The target was the flagellar assembly factor FliW from Clostridia.

Target sequence: MTVDTNFEDLKTDEEKVITFINGIMGLEQYKKYLLLNHPGSDTVKWLQALNEPGIALPVADPSHFYPDYAPKISREELLKLDITSPQEAIVLCVLTISKEAKNITMNLKAPIVINPAQRLADQFIAENPEYDIRQPINITKNSDDGRCKSC

Starting binder sequence: GPDYANMSPEEYVRTVQRPEYLDMVRYAMENAEALAAEVPVVRRRLRRVRRRIRRAGGGARPEDRRELNELEIRLLILLFLLELYRRLRAAQ

This is the structural model for those sequences.
């Protein structure tokens, strides 16, 4: 069976299902997700709940917008996902689009961490005091107004 | 409404994450036709601003870089909302 879409062909293979240990905050009743690509964007994806068509959260790799993003999560919490080193983890942050669809923000405070080898995940609160739940994103790489400020 | 100032970060995220998602669903379902009509307009404007920036070589004007950022964000929003609409319509 083949699905010809812009999405990954994840619905035909249970090996791609990601299991949340505790669940996404506010959505804890849903433990099983598929991570789907978004048409037209390599950096943005869907977390689609397996048994609920109406639950598909938009997420993105925060490093595309904030290269220095480094969430502080306890070793004990990461061990629950069988993560012992950073190379074993994928980090995604939830995107929120405002009611008027004029702004998009990223939740840097509550990253979703995935162990792709074990297909385990959870959402954590980063201990970093500087991270915001509603961080406005900037897609362009150069916002210096075209001037080098004393390079 | 709730007293967000006294919530822990976890309590706050748990409180707002689902309702904010559902508001986005409602907006997409109510505005899909208008959102779809905007896509080709935004794509055309993107092509023009990208061309100006390429021709400037590294001396691109600040207003062109701001316009590029605004249009890329707008296109991202449109495509997300339209895909959300499409998926929810298919599930009905």
């Amino acid at each position: 069976m083949t699905v010809d879409t812009n999405f990954e062909d994840l619905k035909t293979d249970e090996e791609k299902v990601i299991t949340f240990i505790n669940g996404i905050m506010g959505l804890e009743q849903y433990k099983k997700y598929l991570l789907l690509n978004h048409p037209g964007s390599d950096t943005v994806k869907w977390l689609q709940a397996l048994n609920e068509p109406g639950i598909a959260l938009p997420v993105a790799d925060p490093s595309h917008f904030y290269p220095d993003y480094a969430p502080k999560i306890s070793r004990e919490e990461l061990l629950k996902l069988d993560i012992t080193s950073p190379q074993e983890a994928i980090v995604l942050c939830v995107l929120t689009i405002s009611k008027e669809a004029k702004n998009i923000t990223m939740n840097l405070k509550a990253p979703i961490v995935i162990n792709p080898a074990q297909r385990l995940a959870d959402q954590f609160i980063a201990e970093n005091p500087e991270y915001d739940i509603r961080q406005p994103i900037n897609i362009t790489k150069n916002s210096d107004d075209g001037r080098c400020k004393s390079c | 409404g709730p007293d967000y100032a006294n919530m822990s970060p976890e309590e706050y995220v748990r409180t707002v994450q689902r309702p904010e998602y559902l508001d986005m669903v409602r907006y997409a379902m109510e505005n899909a036709e208008a959102l779809a009509a905007e896509v080709p307009v935004v794509r055309r404007r993107l092509r023009r601003v990208r061309r100006r920036i390429r021709r400037a070589g590294g001396g691109a004007r600040p207003e062109d870089r701001r316009e590029l950022n605004e249009l890329e964000i707008r296109l991202l929003i449109l495509l997300f909302l339209l895909e959300l609409y499409r998926r929810l319509r298919a599930a009905q």

All structures and binding effects described here were predicted by computation, and none was measured.

The first candidate added R18L, A60N and P62K to the starting binder, which served as the template, the best design so far. According to the prediction, it bound far worse than the template. Binder Arg18, in helix 2, had rested against target Leu27, and Leu18 touched both Gly26 and Leu27. Binder positions 60 and 62 made no lasting contact before or after. The binder shifted, however, and its Glu10 lost target Ile125 while its Val13 lost Ala110 and Ile133. That loosening may explain the result, but it could not be traced to one mutation.

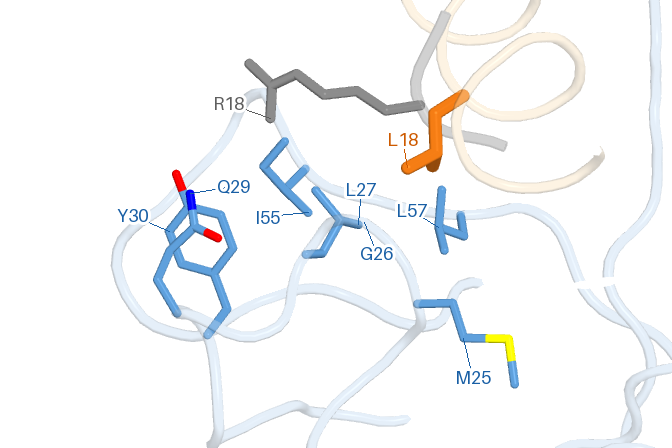
R18L near target Met25, Gly26 and Leu27, with the old side chain in gray, the new one in orange and target residues in blue. Throughout, dashed lines are the polar contacts of just the one model drawn; the description keeps to bonds found in a majority of the models.

R65K, I77M and L88Y versus the template gave a large predicted advantage to the template. In helix 3, binder Arg65 had formed a salt bridge with target Asp144, whereas Lys65 found no stable partner. Binder Met77 kept the isoleucine's contacts with target Ile97, Ala101, Asn103 and Ile104 and added Lys102, and Tyr88 lay against target Gly54 as the leucine had. A flexible methionine or bulky tyrosine may have fitted poorly, but the contacts did not clearly account for so large a drop.

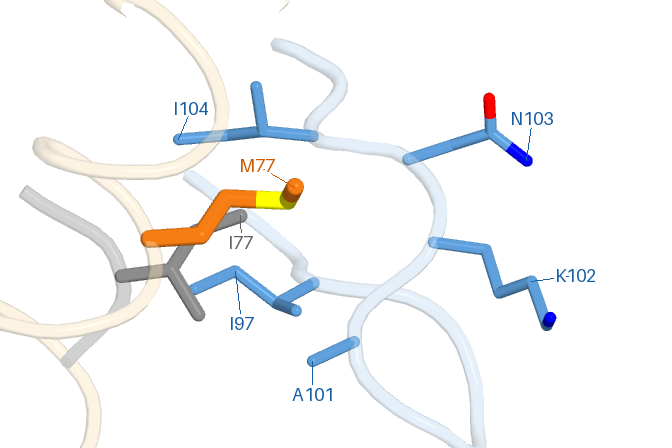
I77M among target Ile97, Ala101, Lys102, Asn103 and Ile104.

Introduced together, Y12D, R65Y and E72M were predicted to be neutral for binding. Binder Tyr12 had packed against target Ile133 and Arg134 and hydrogen-bonded to the latter, while Asp12 only grazed Ile133. Binder Tyr65 traded the salt bridge for contact with target Gly146, and Met72 stayed on target Ile139. Either the lost interactions mattered little, or new packing, such as binder Ile73 against target Ile104 and Ile137, made up for them.

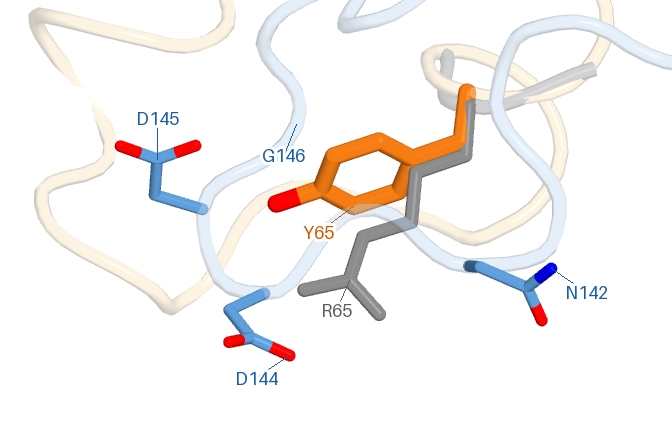
R65Y beside target Asn142, Asp144, Asp145 and Gly146.

Against the template, I73M likely tied on predicted binding. Binder Ile73 had touched target Ile139, and the longer methionine reached Ile104 as well, with a shift in the binder's placement. Either hydrophobic side chain seemed to suit these nonpolar neighbours.

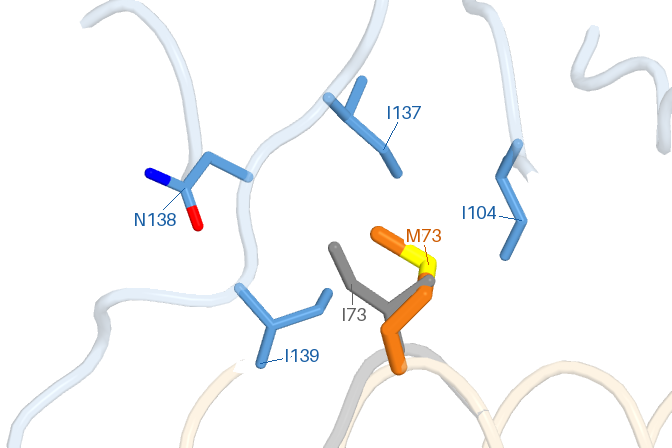
I73M with target Ile104, Ile137 and Ile139.

According to the prediction, the E72I candidate bound about as well as the template. Binder Ile72 kept the glutamate's contact with target Ile139 and added Gly146, Cys148 and Cys151. These additions lay at the target's C-terminal end, which may be too mobile to reward extra packing.

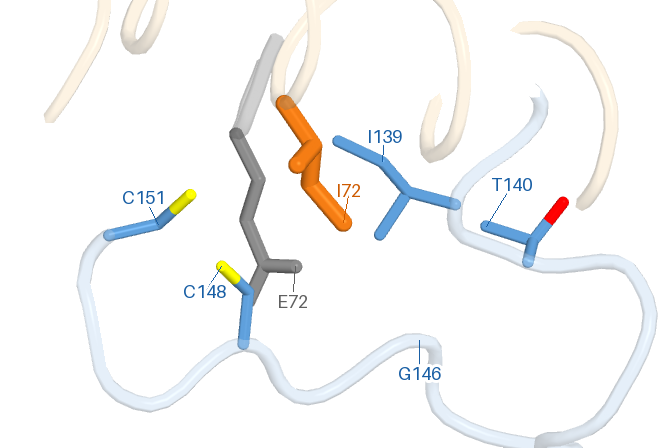
E72I near target Ile139, Gly146, Cys148 and Cys151.

V13M versus the template came out in the template's favor on computed binding. Binder Val13, in helix 2, had sat among target Met25, Ala110 and Ile133. Methionine kept those neighbours and reached Asn107, but binder Pro9 lost target Lys109. This hydrophobic site appeared to prefer a compact side chain, with a longer one disturbing the start of the helix.

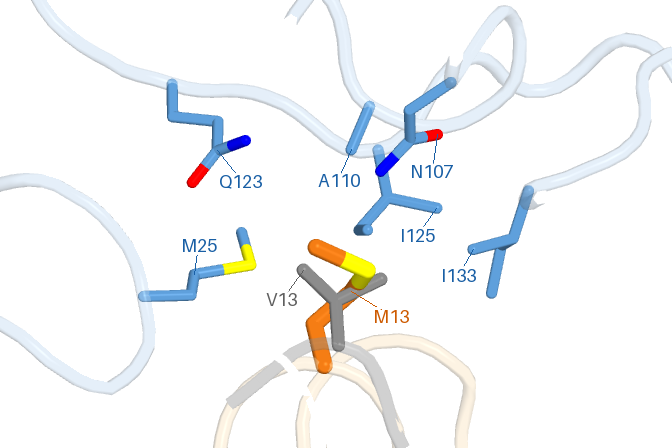
V13M among target Met25, Asn107, Ala110 and Ile133.

Placed in helix 3, E83I was a neutral change for predicted binding. Binder Glu83 had lain against target Phe7 and Trp46, and isoleucine added His38 and Pro39. A nonpolar residue was a plausible match for these rings, yet the wider contact brought no evident benefit.

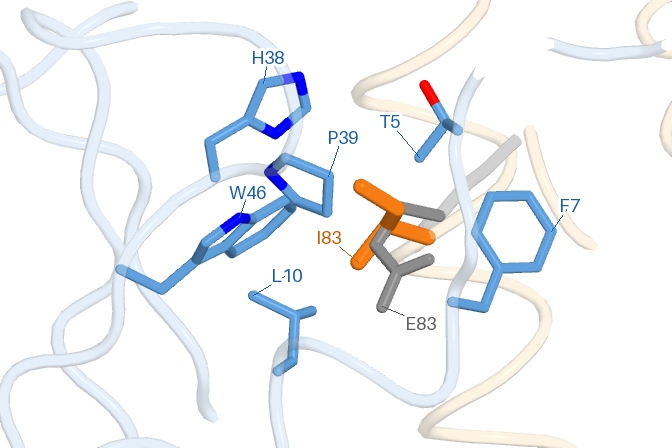
E83I beside target Phe7, His38, Pro39 and Trp46.

Against the template, the candidate with R14L, Y27F and P62Q was predicted to lose by a wide margin. Binder Arg14 had packed against target Met25 and formed a salt bridge with Glu28, and Leu14 did neither. Binder Tyr27 had touched target Lys99, Glu100 and Ala101, whereas Phe27 touched Ile97 and Ala101. Position 62 remained out of contact. The binder moved, and its Pro9 and Glu10 gave up packing too. The missing salt bridge was a plausible cause, although R14L was never tested alone.

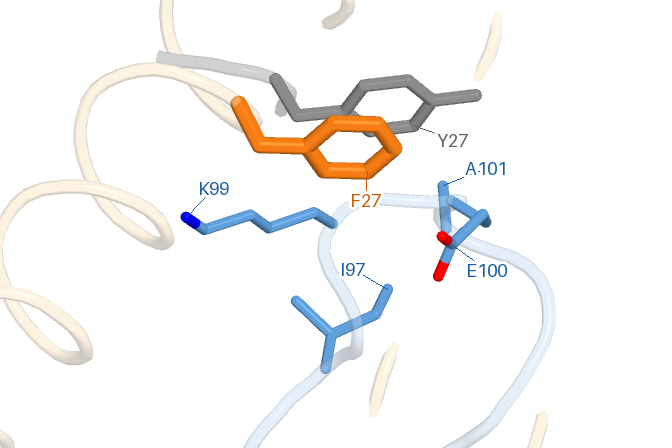
Y27F with target Ile97, Lys99, Glu100 and Ala101.

By the prediction, the N69S candidate bound much as the template did. Binder Asn69 had hydrogen-bonded to the backbone of target Ile139 and Thr140. Serine kept the bond to Ile139, still leaned on Thr140 and gained a bond to Asn138, so a smaller polar residue apparently did the same job.

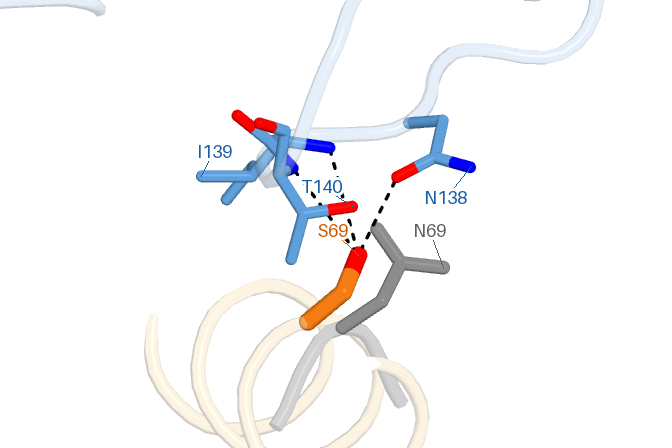
N69S alongside target Asn138, Ile139 and Thr140.

R65I, R87F and L88Q versus the template gave the predicted advantage to the candidate. Binder Arg87 had hydrogen-bonded to target Gln48, whereas Phe87 settled against Leu36, Trp46 and Ala56, a hydrophobic strand surface well suited to an aromatic ring. Binder Gln88 kept the leucine's contact with target Gly54 and added a hydrogen bond to its backbone. Binder Ile65 made no stable contact, so the salt bridge to target Asp144 seemed dispensable. The gain probably arose at position 87, 88 or both, and this candidate became the template with all three mutations.

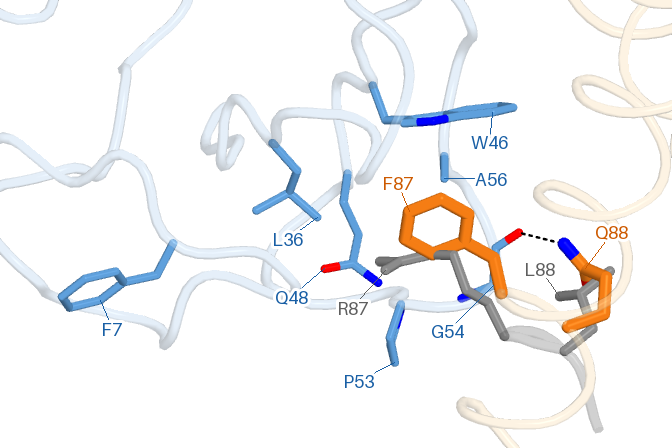
R87F and L88Q near target Leu36, Trp46, Gln48, Gly54 and Ala56.

Introduced into this new template, F87A was a setback for predicted binding. Binder Phe87 had covered target Leu36, Trp46 and Ala56, while alanine merely brushed Pro53. This single mutation supported the idea that the ring's packing contributed and that a methyl group was too small to replace it.

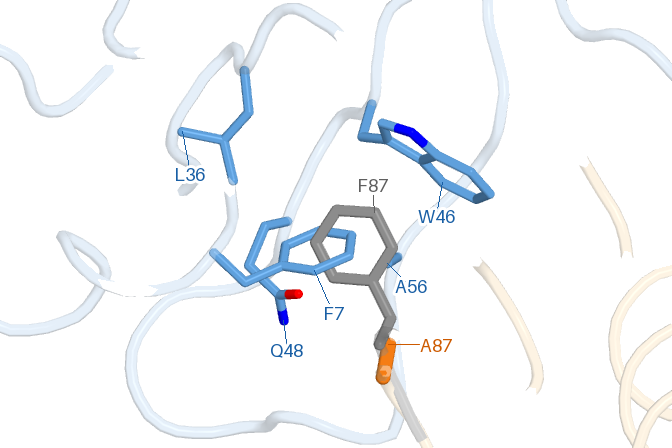
F87A with target Leu36, Trp46, Gln48 and Ala56.

Against the template, V13Y likely lost heavily on modelled binding. Binder Tyr13 touched target Met25 and Gly26 but left the valine's other partners, Ala110 and Ile133. Binder Pro9 and Glu10 lost packing, and binder Gln17 lost its hydrogen bond to target Gln123. As with methionine, the side chain appeared too large for the site, and the rigid ring disrupted more.

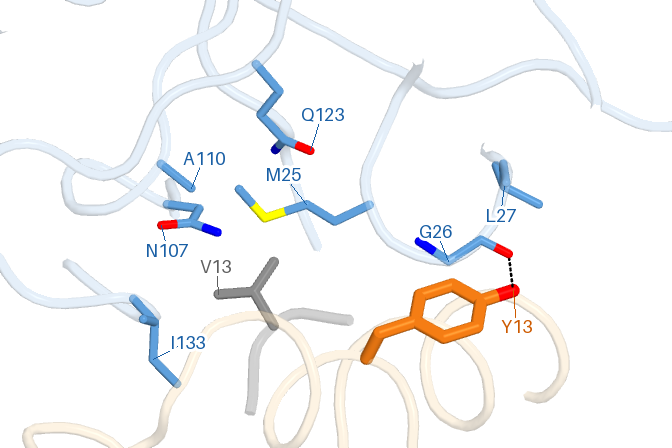
V13Y among target Met25, Gly26, Ala110, Gln123 and Ile133.

According to the prediction, the candidate with Y27G, F87V and A91T bound far worse than the template. Binder Gly27 lost the tyrosine's contacts with target Glu100 and Ala101, and glycine also tends to destabilize helices. Binder Val87 only skimmed target Gln48 and Pro53, no longer reaching Leu36, Trp46 or Ala56. Binder Thr91 stayed on target Pro53 as alanine had. The lost packing at position 87 echoed F87A, although each mutation's share remained unknown.

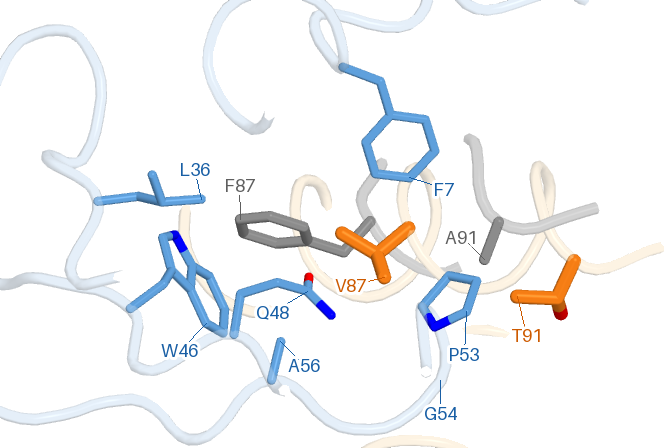
F87V and A91T near target Leu36, Trp46, Gln48, Pro53 and Ala56.

Q17K versus the template left the template far ahead on computed binding. Binder Gln17 had hydrogen-bonded to target Gln123 and the backbone of Met25. The lysine candidate could not be placed reliably on the target, so its contacts were unknown. A glutamine amide both donates and accepts hydrogen bonds, whereas lysine only donates, and its charge may have been costly in this part of the interface.

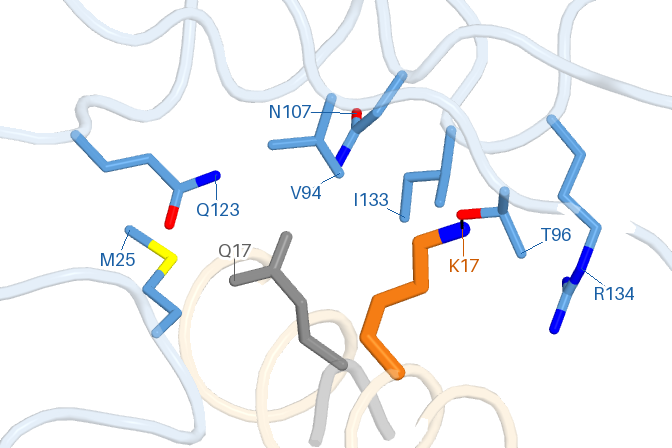
Q17K with target Met25, Val94, Thr96 and Gln123.

Made near the end of helix 3, A91S was neutral for predicted binding. Binder Ala91 and Ser91 both rested on target Pro53, suggesting that this peripheral contact accepted a small residue with or without a hydroxyl.

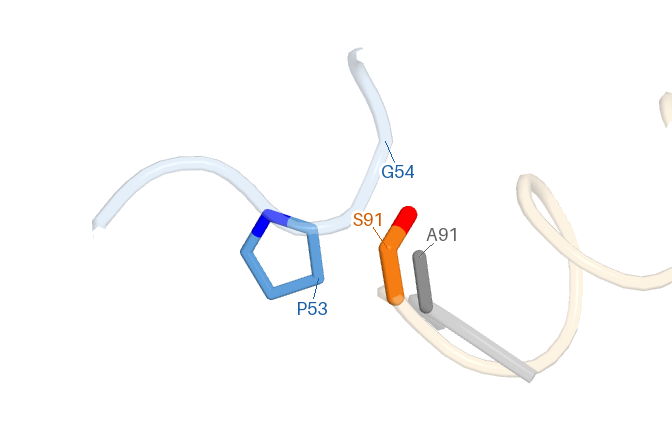
A91S beside target Pro53 and Gly54.

Against the template, S8T was expected to tie on binding. Binder position 8 lay in the loop before helix 2, where neither serine nor threonine held a contact with the target, which probably explained the indifference.

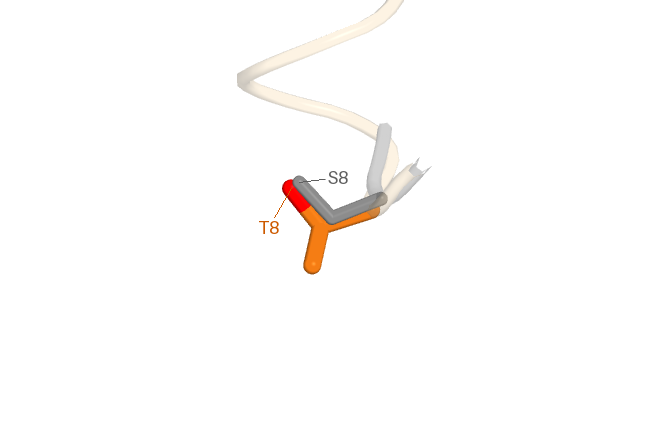
S8T, with no target residue close enough to be drawn.

According to the prediction, the F80I candidate bound better than the template. Binder Phe80, in helix 3, had packed against target Val44, Pro58, Leu95 and Ile97. Isoleucine gave up Leu95, kept the others and gained Trp46. The smaller, branched side chain may have matched the shape of this hydrophobic surface more closely. F80I was carried forward into the template.

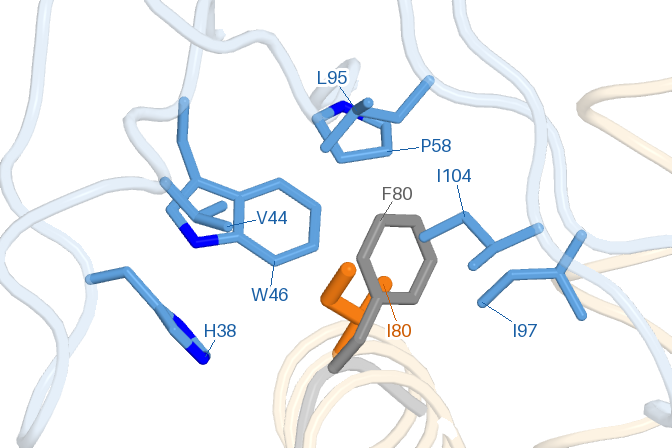
F80I among target Val44, Trp46, Pro58, Leu95 and Ile97.

F87H versus the updated template was a predicted tie. Binder Phe87 had touched target Leu36, Trp46, Gln48 and Ala56, while histidine kept Ala56 and hydrogen-bonded to Gln48. The polar ring seemed to repay its lost packing with that bond, which alanine and valine side chains could not make. The template retained Phe87.

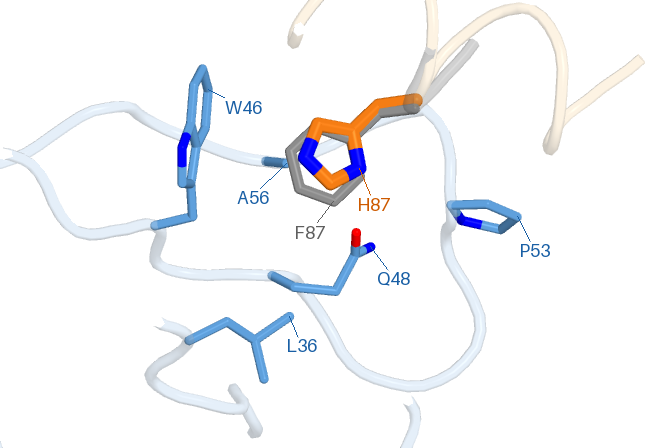
F87H with target Leu36, Trp46, Gln48 and Ala56.

The best design overall was the F80I candidate, which differed from the start by R65I, F80I, R87F and L88Q. It was predicted to bind far better than the starting binder, and its interface was modelled with confidence.

Final binder sequence: GPDYANMSPEEYVRTVQRPEYLDMVRYAMENAEALAAEVPVVRRRLRRVRRRIRRAGGGARPEDIRELNELEIRLLILLILLELYRFQRAAQ

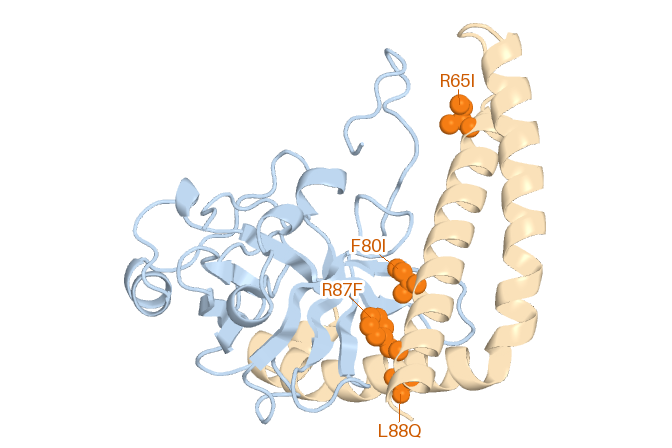
The whole final complex, with the target in pale blue, the binder in pale orange and side chains that differ from the start as orange spheres.

Overall, the predictions favored a binder that met FliW with two helices, combining well-sized hydrophobic residues with specific polar contacts. On helix 2, they favored a compact valine at position 13 against target Met25, Ala110 and Ile133, and a glutamine at position 17 bonded to target Gln123 and the Met25 backbone. Binder Arg14, paired with target Glu28, and binder Tyr27 also looked worth keeping, though they were only changed alongside other mutations. Binder Glu20, Tyr21 and Met24 contacted the target too but were never varied.

On helix 3, the predictions favored isoleucine over phenylalanine at position 80, and a ring at position 87, either phenylalanine against target Leu36 and Trp46 or histidine bonded to Gln48. Support for binder Ile77 by target Ile97 and Ile104, and for binder Gln88 at the target's Gly54 backbone, came only from combined mutations. Binder positions 8, 69, 72, 73, 83 and 91 tolerated the single mutations tried, and extra contacts there brought no predicted gain. The changes to avoid were a bulky residue at position 13, lysine at position 17 and a small side chain at position 87.